Interviewer: What surface does this antibody Fv cover on its target, a bacterial DUF3224 domain-containing protein?

Designer: A stretch of strands and the adjoining loops. The complexes are modelled and the binding outcomes predicted from them, so neither is measured.

Interviewer: The target sequence is: MSTSATGQFDTISWDEHPFGEANGGSKLARATVTNVFRGDIEGRGTLEYLMVYHDDESATFIGLEQVVGRLADREGSFVLQHSGTYRDSVATGTWTVVPGSGTGDLSGLTGEGSFEARHGQPATYTLRLTLD

The starting binder is: VH: DVQLQESGPSLVKPSQTLSLTCSVTGDSDNSYDLSWIRKFPGNRLEYMGYVKGLYLRRYNPSLKSRISITRDTSKNQYYLDLNSVTTEDTATYYCANYYFDYWGQGTLVTVSA VL: DIVLTQSPATLSVTPGNSVSLSCRASQSVEDNLHWYQQKSHESPRLLIKYTSERNSGIPSRFSGSGSGTDFTLSINSVETEDFGMYFCQQVFGDPHTFGGGTKLEIK

In silico complex, binder last:
Amino acid sequence: MSTSATGQFDTISWDEHPFGEANGGSKLARATVTNVFRGDIEGRGTLEYLMVYHDDESATFIGLEQVVGRLADREGSFVLQHSGTYRDSVATGTWTVVPGSGTGDLSGLTGEGSFEARHGQPATYTLRLTLD
Amino acid sequence: DVQLQESGPSLVKPSQTLSLTCSVTGDSDNSYDLSWIRKFPGNRLEYMGYVKGLYLRRYNPSLKSRISITRDTSKNQYYLDLNSVTTEDTATYYCANYYFDYWGQGTLVTVSA
Amino acid sequence: DIVLTQSPATLSVTPGNSVSLSCRASQSVEDNLHWYQQKSHESPRLLIKYTSERNSGIPSRFSGSGSGTDFTLSINSVETEDFGMYFCQQVFGDPHTFGGGTKLEIK
């Protein structure tokens, strides 16, 4: 069964710490982030980001987010793998549902998606999801 | 609840640097972004810029050669420095959070010889 | 910069009547438009976010509508505590910008 999920998420906490510098002066940081999802996904995400800050005022990030909550009538949890960039006050990212990460009524969930967040706004997301 | 409070001098001389502090208290004091906004005499508001995370800064182009916004996460404080001020920088200065639902009370800074 | 034009500059109203305040953008901001109230010697108070979403704790007599370039803040049955300045803000473009304000005063 395949479906599409859309909605928004708000970031409600962001705890960031440096962990290094790359050659050329790029800075490395990690962040623990909490997100609240609304729309077709209703729940809470706990996210760990690793980030590279570039000297042109942009950033590249990767992360894993455990989302606990509900997709339509199905309750459970799953993990999203994040990959993305922040540039010109806009974050854009792609998601992959980590295979095998689903629990409860979301067991067997797979999918891909994306999100976009303009500075000062909730992020918007779209996911294409498949359940066995 | 989150509370923001601006502090700093109320009077600055032309050509000097205006330096202000925003102190953040409450449950989300590890918040990720903070903005500075100012209100000129005559009710014109100007978005000055923001800090995002540890290292990202974004400034209004009209100010970018003069402005610096920085953060001290250990004190949960954010700083505004505006260099080479003129009387046209006289304004009430505000800090606000990422979603603009929390603002400081504002601090009036007069630039006068 | 995206210019926001608010009209009218001043609006006189008898308490109990309803009013509408206009904000026009020089280019589309989609739905990325906020409304604020600011009374004398106070900081701005976020009323409406993203065109039509009431902020927490804002009375239901406040509502927002519009899209793209034309936006409206409506106040049904104005109360005496509603008098003051009202500003719109766009959060679509970089930099964010504000309108010049509408003063709501007692008739």
């Amino acid at each position: 069964m395949s479906t599409s999920a859309t909605g928004q998420f708000d970031t409600i906490s962001w705890d960031e710490h440096p962990f290094g510098e790359a050659n050329g002066g790029s800075k490395l940081a990690r962040a623990t982030v909490t997100n609240v999802f609304r729309g077709d996904i209703e729940g809470r995400g706990t996210l760990e980001y690793l980030m590279v800050y570039h000297d042109d005022e942009s950033a590249t990030f990767i992360g894993l987010e455990q989302v606990v909550g509900r997709l339509a009538d199905r309750e459970g949890s799953f993990v999203l793998q994040h990959s993305g960039t922040y540039r010109d006050s806009v974050a854009t990212g792609t998601w992959t549902v980590v295979p095998g990460s689903g629990t409860g009524d979301l067991s067997g969930l797979t999918g891909e998606g994306s999100f976009e967040a303009r500075h000062g706004q909730p992020a918007t997301y779209t996911l294409r999801l498949t359940l066995d | 609840d989150v509370q923001l409070q601006e502090s700093g001098p109320s009077l600055v001389k032309p050509s000097q640097t205006l330096s202000l502090t925003c102190s953040v208290t409450g449950d989300s004091d590890n918040s990720y972004d903070l903005s500075w906004i100012r209100k000129f005499p005559g009710n014109r508001l100007e978005y000055m810029g923001y800090v995002k995370g540890l290292y990202l800064r974004r400034y209004n182009p009209s100010l970018k050669s003069r402005i610096s916004i920085t953060r001290d996460t250990s004190k949960n404080q954010y700083y505004l420095d505006l260099n080479s001020v003129t009387t046209e920088d006289t304004a009430t200065y505000y800090c606000a959070n990422y979603y603009f639902d929390y603002w400081g009370q504002g601090t009036l800074v007069t630039v006068s010889a | 910069d995206i210019v926001l034009t608010q009209s009218p500059a001043t609006l006189s109203v008898t308490p109990g009547n309803s009013v509408s305040l206009s904000c026009r953008a020089s280019q589309s901001v989609e739905d990325n438009l906020h409304w604020y109230q600011q009374k004398s010697h106070e900081s701005p108070r976020l009323l409406i976010k993203y065109t039509s979403e009431r902020n927490s704790g804002i009375p239901s007599r406040f509502s927002g509508s519009g899209s793209g370039t034309d936006f409206t803040l409506s106040i049904n049955s104005v109360e005496t505590e509603d008098f003051g300045m009202y500003f719109c803000q766009q959060v679509f473009g970089d930099p964010h910008t504000f309108g010049g304000g509408t003063k709501l005063e007692i008739k």

Numbering is sequential along each chain. Binder residues carry VH or VL; the others are the target's. What happens to binding with tryptophan in place of VH Tyr50, serine in place of VH Gly53 and alanine in place of VH Tyr55?

Designer: Predicted binding gets weaker. VH Trp50 lies against target Tyr86, Ser89 and His119 but loses tyrosine's hydrogen bonds to Tyr86 and Ser89, while VH Ala55 no longer reaches Lys27. A new hydrogen bond from VH Ser53 to target Tyr53 apparently cannot compensate.

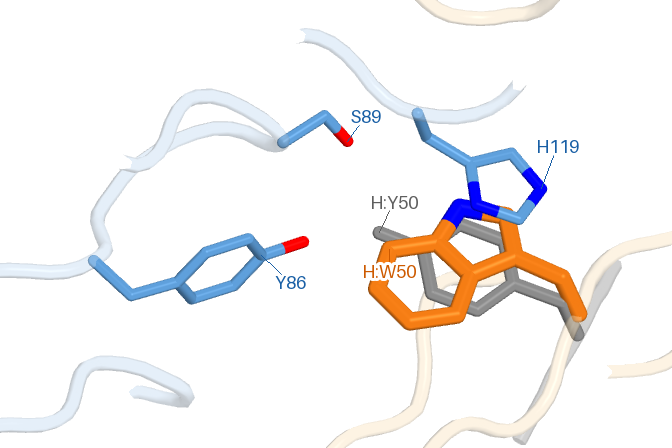
Tryptophan (orange) in place of VH Tyr50 (gray), with target Tyr86, Ser89 and His119 (blue). Only one of the repeated predictions is pictured each time, with dashes for its possible hydrogen bonds; a bond that most other predictions lack is treated as absent in the text.

Interviewer: With valine in place of VH Tyr50 and serine in place of VL Asn32, is binding tightened or loosened?

Designer: Loosened, by the look of the prediction. VL Ser32 still hydrogen-bonds to Gln121 but stops packing against it, and VH Val50 keeps only the His119 contact. The bonds to Tyr86 and Ser89 vanish again, suggesting that the tyrosine hydroxyl matters.

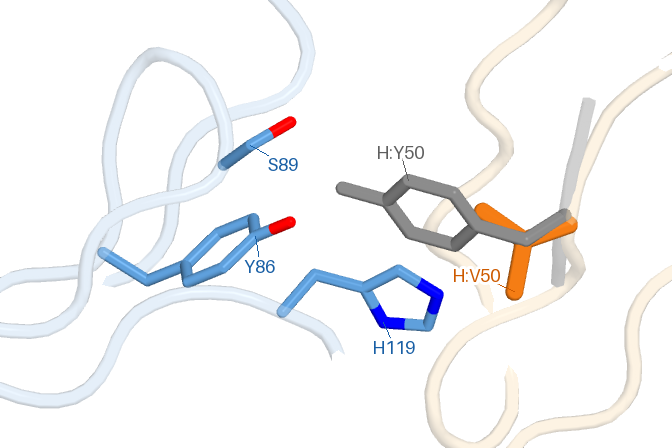
Valine in place of VH Tyr50, with target Tyr86, Ser89 and His119.

Interviewer: Tell me whether glycine in place of VH Tyr55 and phenylalanine in place of VH Tyr98 leave binding better or worse than the parent sequence, our best so far.

Designer: Far worse, as predicted. In the parent sequence, VH Tyr55 rests on Lys27 and Tyr53, and VH Tyr98 hydrogen-bonds to the backbone of Gly120 and Gln121. Removing a ring and a hydroxyl could undermine both patches, but this mutant cannot be placed reliably.

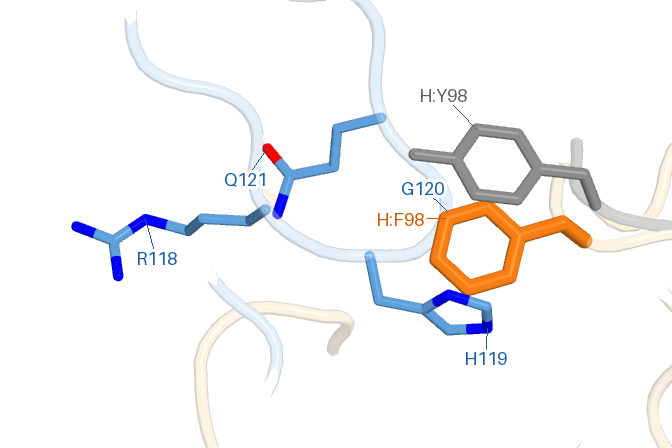
Phenylalanine in place of VH Tyr98, overlaid on the parent pose, with target Arg118 through Gln121.

Interviewer: What consequence do serine in place of VH Asp33, lysine in place of VH Arg57 and lysine in place of VH Tyr99 have?

Designer: Modelled binding becomes much weaker. The binder sits differently, with VH Lys57 now bonding to His119 instead of VH Asp33. VH Lys99 retains none of tyrosine's hold on Asp10, Thr11, Gln121 and Pro122.

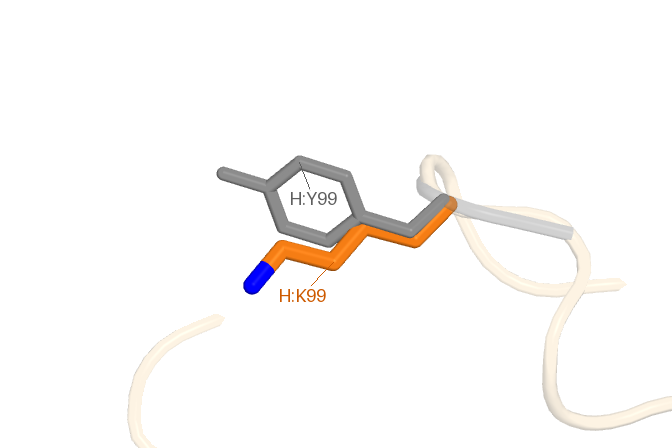
Lysine in place of VH Tyr99, with the parent overlaid on the mutant's pose.

Interviewer: Is binding preserved, improved or reduced with tyrosine in place of VH Ser28, arginine in place of VH Leu54 and glutamine in place of VH Tyr99?

Designer: Reduced, in the prediction. VH Tyr28 gains packing against Ile12, but VH Arg54 gives up His17, and VH Gln99 only grazes Asp10 and Gly120. Losing the broad ring of VH Tyr99 plausibly contributes.

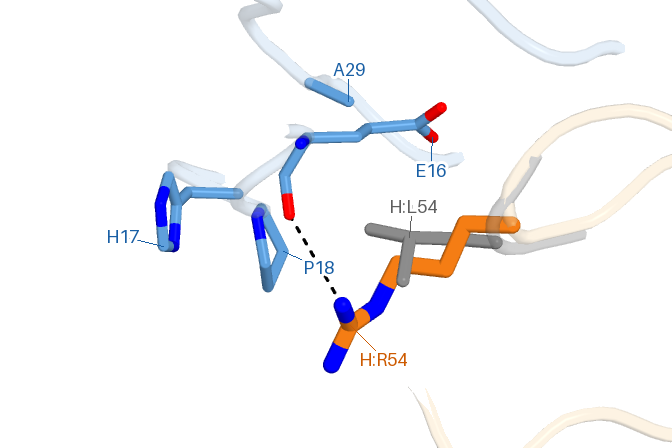
Arginine in place of VH Leu54, with target Glu16, His17 and Pro18.

Interviewer: What happens if we go with phenylalanine in place of VL Asn32 and histidine in place of VL Phe92?

Designer: Predicted binding improves, and both replacements enter the parent sequence. VL Phe32 lies against Gln121 without asparagine's hydrogen bond, while VL His92 loses the Arg118 contact and just brushes Gln121. These are mostly losses, so the contacts don't explain the gain.

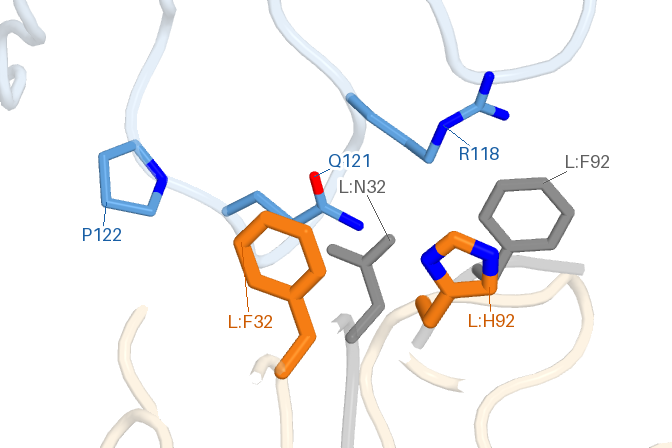
Phenylalanine in place of VL Asn32 and histidine in place of VL Phe92, with target Arg118, Gln121 and Pro122.

Interviewer: With asparagine in place of VH Leu54, is binding tightened or loosened?

Designer: Loosened, by the look of the model. Its backbone still bonds to Glu16, but the packing against His17 and Pro18 disappears. Leucine's nonpolar surface probably suits those rings better than a polar amide does.

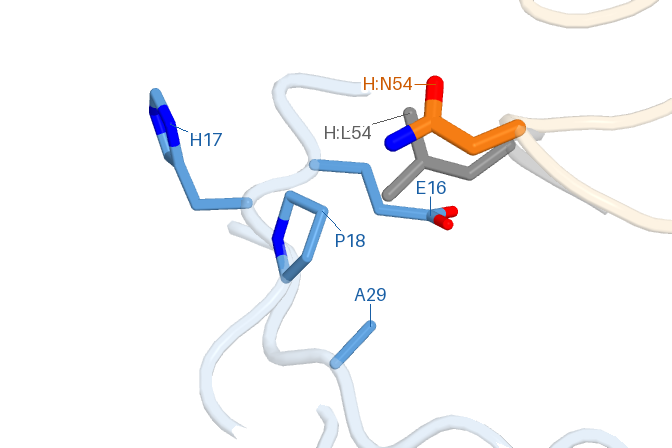
Asparagine in place of VH Leu54, with target Glu16, His17 and Pro18.

Interviewer: Is binding better or worse with lysine in place of VH Arg57, glutamate in place of VH Tyr98 and leucine in place of VL Phe32?

Designer: It is predicted to be far worse. VH Tyr98 normally fits against His119 and Gly120 and bonds to the surrounding backbone, a role a carboxylate may fill poorly. No dependable arrangement emerges, so that remains conjecture.

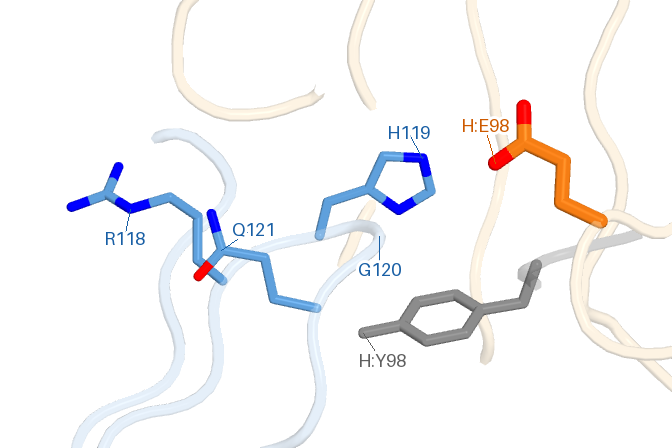
Glutamate in place of VH Tyr98, overlaid on the parent pose, with target Arg118 through Gln121.

Interviewer: What consequence does phenylalanine in place of VL His96 have?

Designer: Essentially none; computed binding is about unchanged, and the parent sequence stays. The hydrogen bond to the His119 backbone goes, but the new ring contacts both His119 and Gly120. Added packing may offset lost polar contacts.

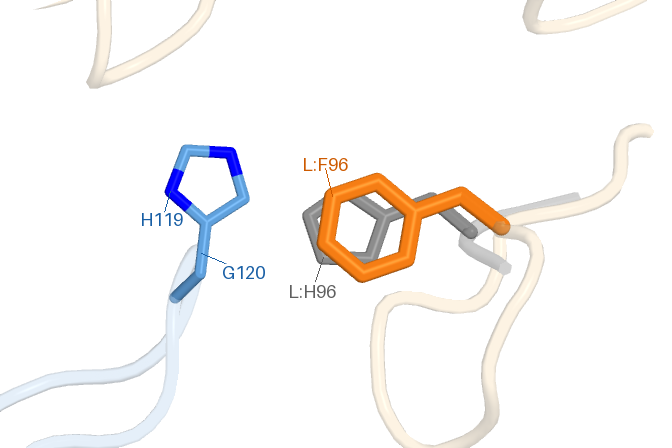
Phenylalanine in place of VL His96, with target His119 and Gly120.

Interviewer: Is binding preserved, improved or reduced with leucine in place of VH Tyr55?

Designer: Reduced, the prediction says. Leucine still meets Lys27 and Tyr53, but hydrogen bonds from VH Leu54 to Glu16 and from VH Tyr98 to Arg118 drop out. The larger, flat tyrosine may help seat the binder.

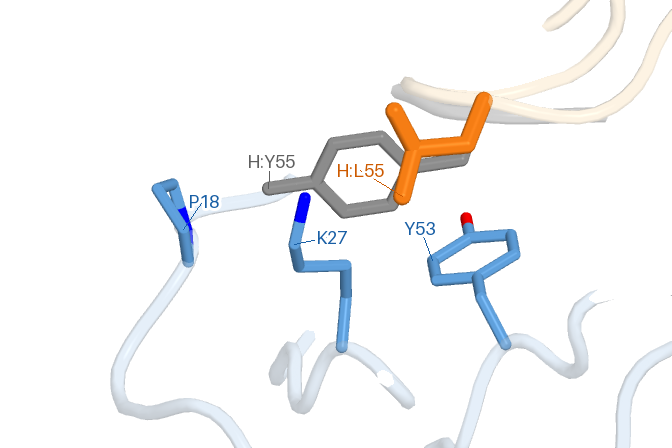
Leucine in place of VH Tyr55, with target Pro18, Lys27 and Tyr53.

Interviewer: What happens with arginine in place of VH Asp29, lysine in place of VH Arg58 and leucine in place of VL Asp94?

Designer: Modelled binding improves, and all three join the parent sequence. The new side chains only skim the target, and the salt bridge from VH Arg58 to Asp88 is lost. Elsewhere, VH Tyr99 gains contact with Asp10, VL Val91 meets Gly120, and the VL His92 backbone bonds to Gln121. The benefit may be indirect, and no single replacement can claim it.

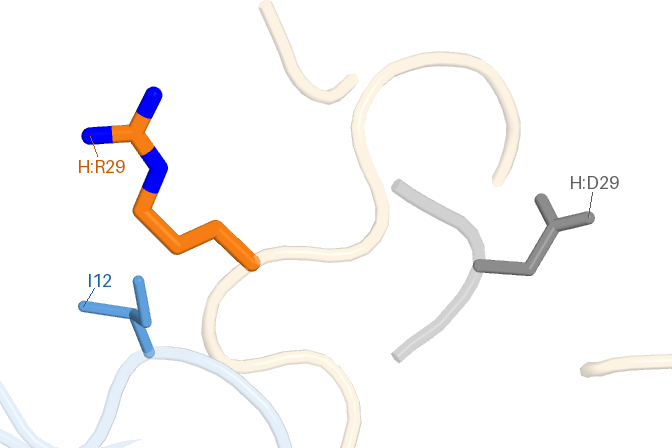
Arginine in place of VH Asp29, with target Ile12 and the parent overlaid on the mutant's pose.

Interviewer: With leucine in place of VH Asn30 and phenylalanine in place of VH Tyr98, is binding tightened or loosened?

Designer: Greatly loosened, going by the prediction. The binder shifts, neither new residue keeps a stable contact, and VH Tyr32 leaves Thr11 and Trp14. Since VH Asn30 is only marginally involved, I suspect the missing hydroxyl of VH Tyr98, though it isn't changed alone.

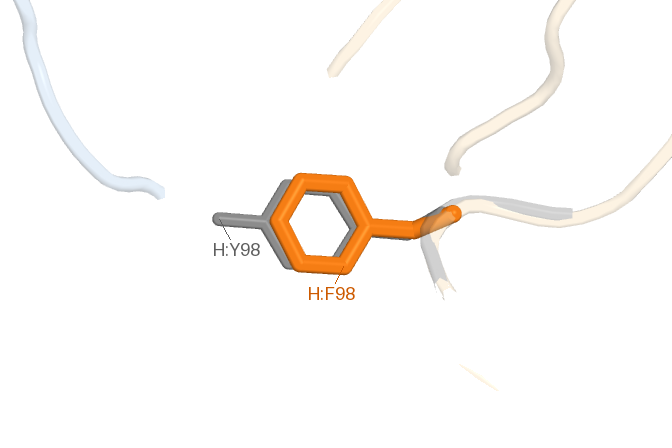
Phenylalanine in place of VH Tyr98, with the parent overlaid on the mutant's pose.

Interviewer: Tell me whether valine in place of VH Tyr55, methionine in place of VH Leu56 and histidine in place of VL Tyr50 leave binding better or worse.

Designer: Far worse, as modelled. VH Val55 still touches Lys27 and Tyr53, but VH Met56 loses Glu57. VL His50 keeps Pro122 while losing Gln121 and the bond to the Gly120 backbone, perhaps because histidine has a shorter reach.

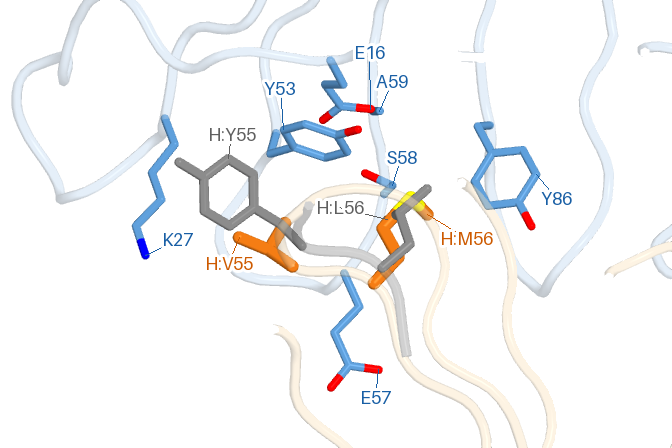
Valine in place of VH Tyr55 and methionine in place of VH Leu56, with target Lys27, Tyr53, Glu57 and Tyr86.

Interviewer: What consequence do histidine in place of VH Asn30, phenylalanine in place of VH Tyr32 and serine in place of VL Val91 have?

Designer: Expected binding becomes much weaker. In the parent sequence, VH Tyr32 covers Thr11 and Trp14, and VL Val91 sits against Gly120. The mutant's placement is too uncertain to show which contact suffers.

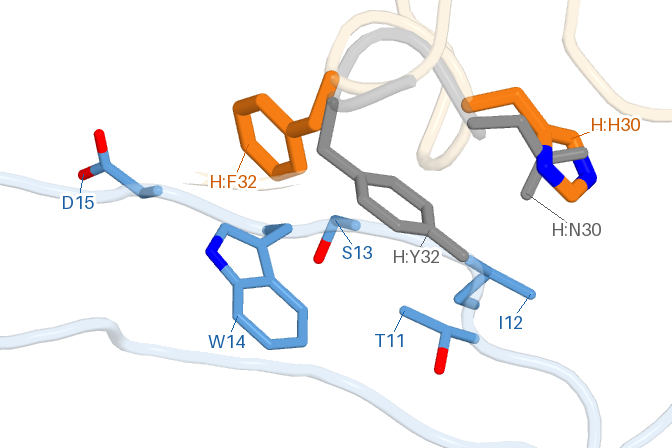
Histidine in place of VH Asn30 and phenylalanine in place of VH Tyr32, overlaid on the parent pose, with target Thr11 through Asp15.

Interviewer: Is binding preserved, improved or reduced with phenylalanine in place of VH Lys52?

Designer: Improved, in the prediction, so the replacement stays. Lysine leans on Tyr86, whereas phenylalanine meets Trp14, probably a favorable pairing of aromatic rings. VH Tyr32 also gains contact with Ser13 and a bond to the Thr11 backbone.

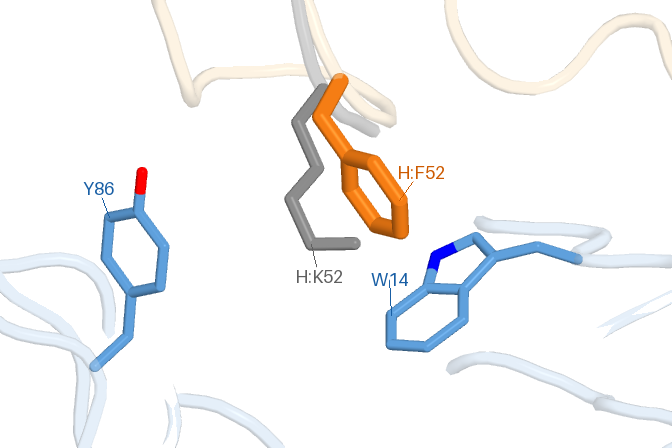
Phenylalanine in place of VH Lys52, with target Trp14 and Tyr86.

Interviewer: Which design is best overall?

Designer: That mutant, carrying VH Arg29, VH Phe52, VH Lys58, VL Phe32, VL His92 and VL Leu94. Its interface is confidently modelled, and it is predicted to bind far better than the start. Its sequence is: VH: DVQLQESGPSLVKPSQTLSLTCSVTGDSRNSYDLSWIRKFPGNRLEYMGYVFGLYLRKYNPSLKSRISITRDTSKNQYYLDLNSVTTEDTATYYCANYYFDYWGQGTLVTVSA VL: DIVLTQSPATLSVTPGNSVSLSCRASQSVEDFLHWYQQKSHESPRLLIKYTSERNSGIPSRFSGSGSGTDFTLSINSVETEDFGMYFCQQVHGLPHTFGGGTKLEIK

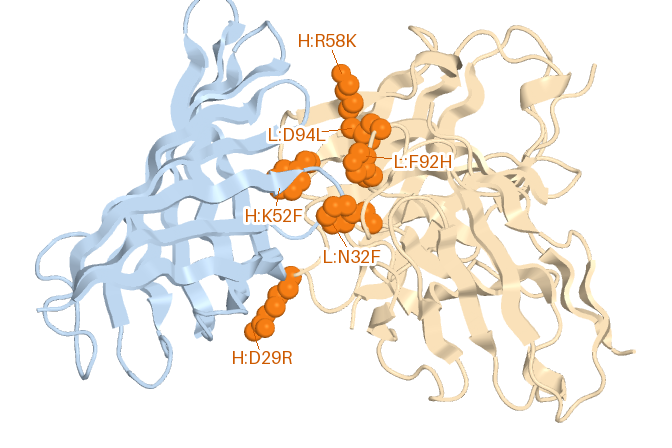
The final complex, with the target pale blue, the binder pale orange and side chains differing from the start as orange spheres.

Interviewer: What does this target want from a binder?

Designer: Around the target's His119 to Pro122 loop, the predictions favor rings that both pack and hydrogen-bond: VH Tyr98, VL Tyr50 and VH Tyr50, which also reaches Tyr86 and Ser89. VH Asp33 adds a polar partner for His119, while VL position 96 accepts histidine or phenylalanine.

Along the strands, they favor aromatic or nonpolar side chains. The clearest cases are VH Phe52 on Trp14, VH Leu54 on His17 and Pro18, and VH Tyr55 on Lys27 and Tyr53. They argue against a small polar residue at VH 54 or a smaller one at VH 55. On evidence from combined replacements only, they also discourage giving up the tyrosines at VH 32, 50, 98 and 99.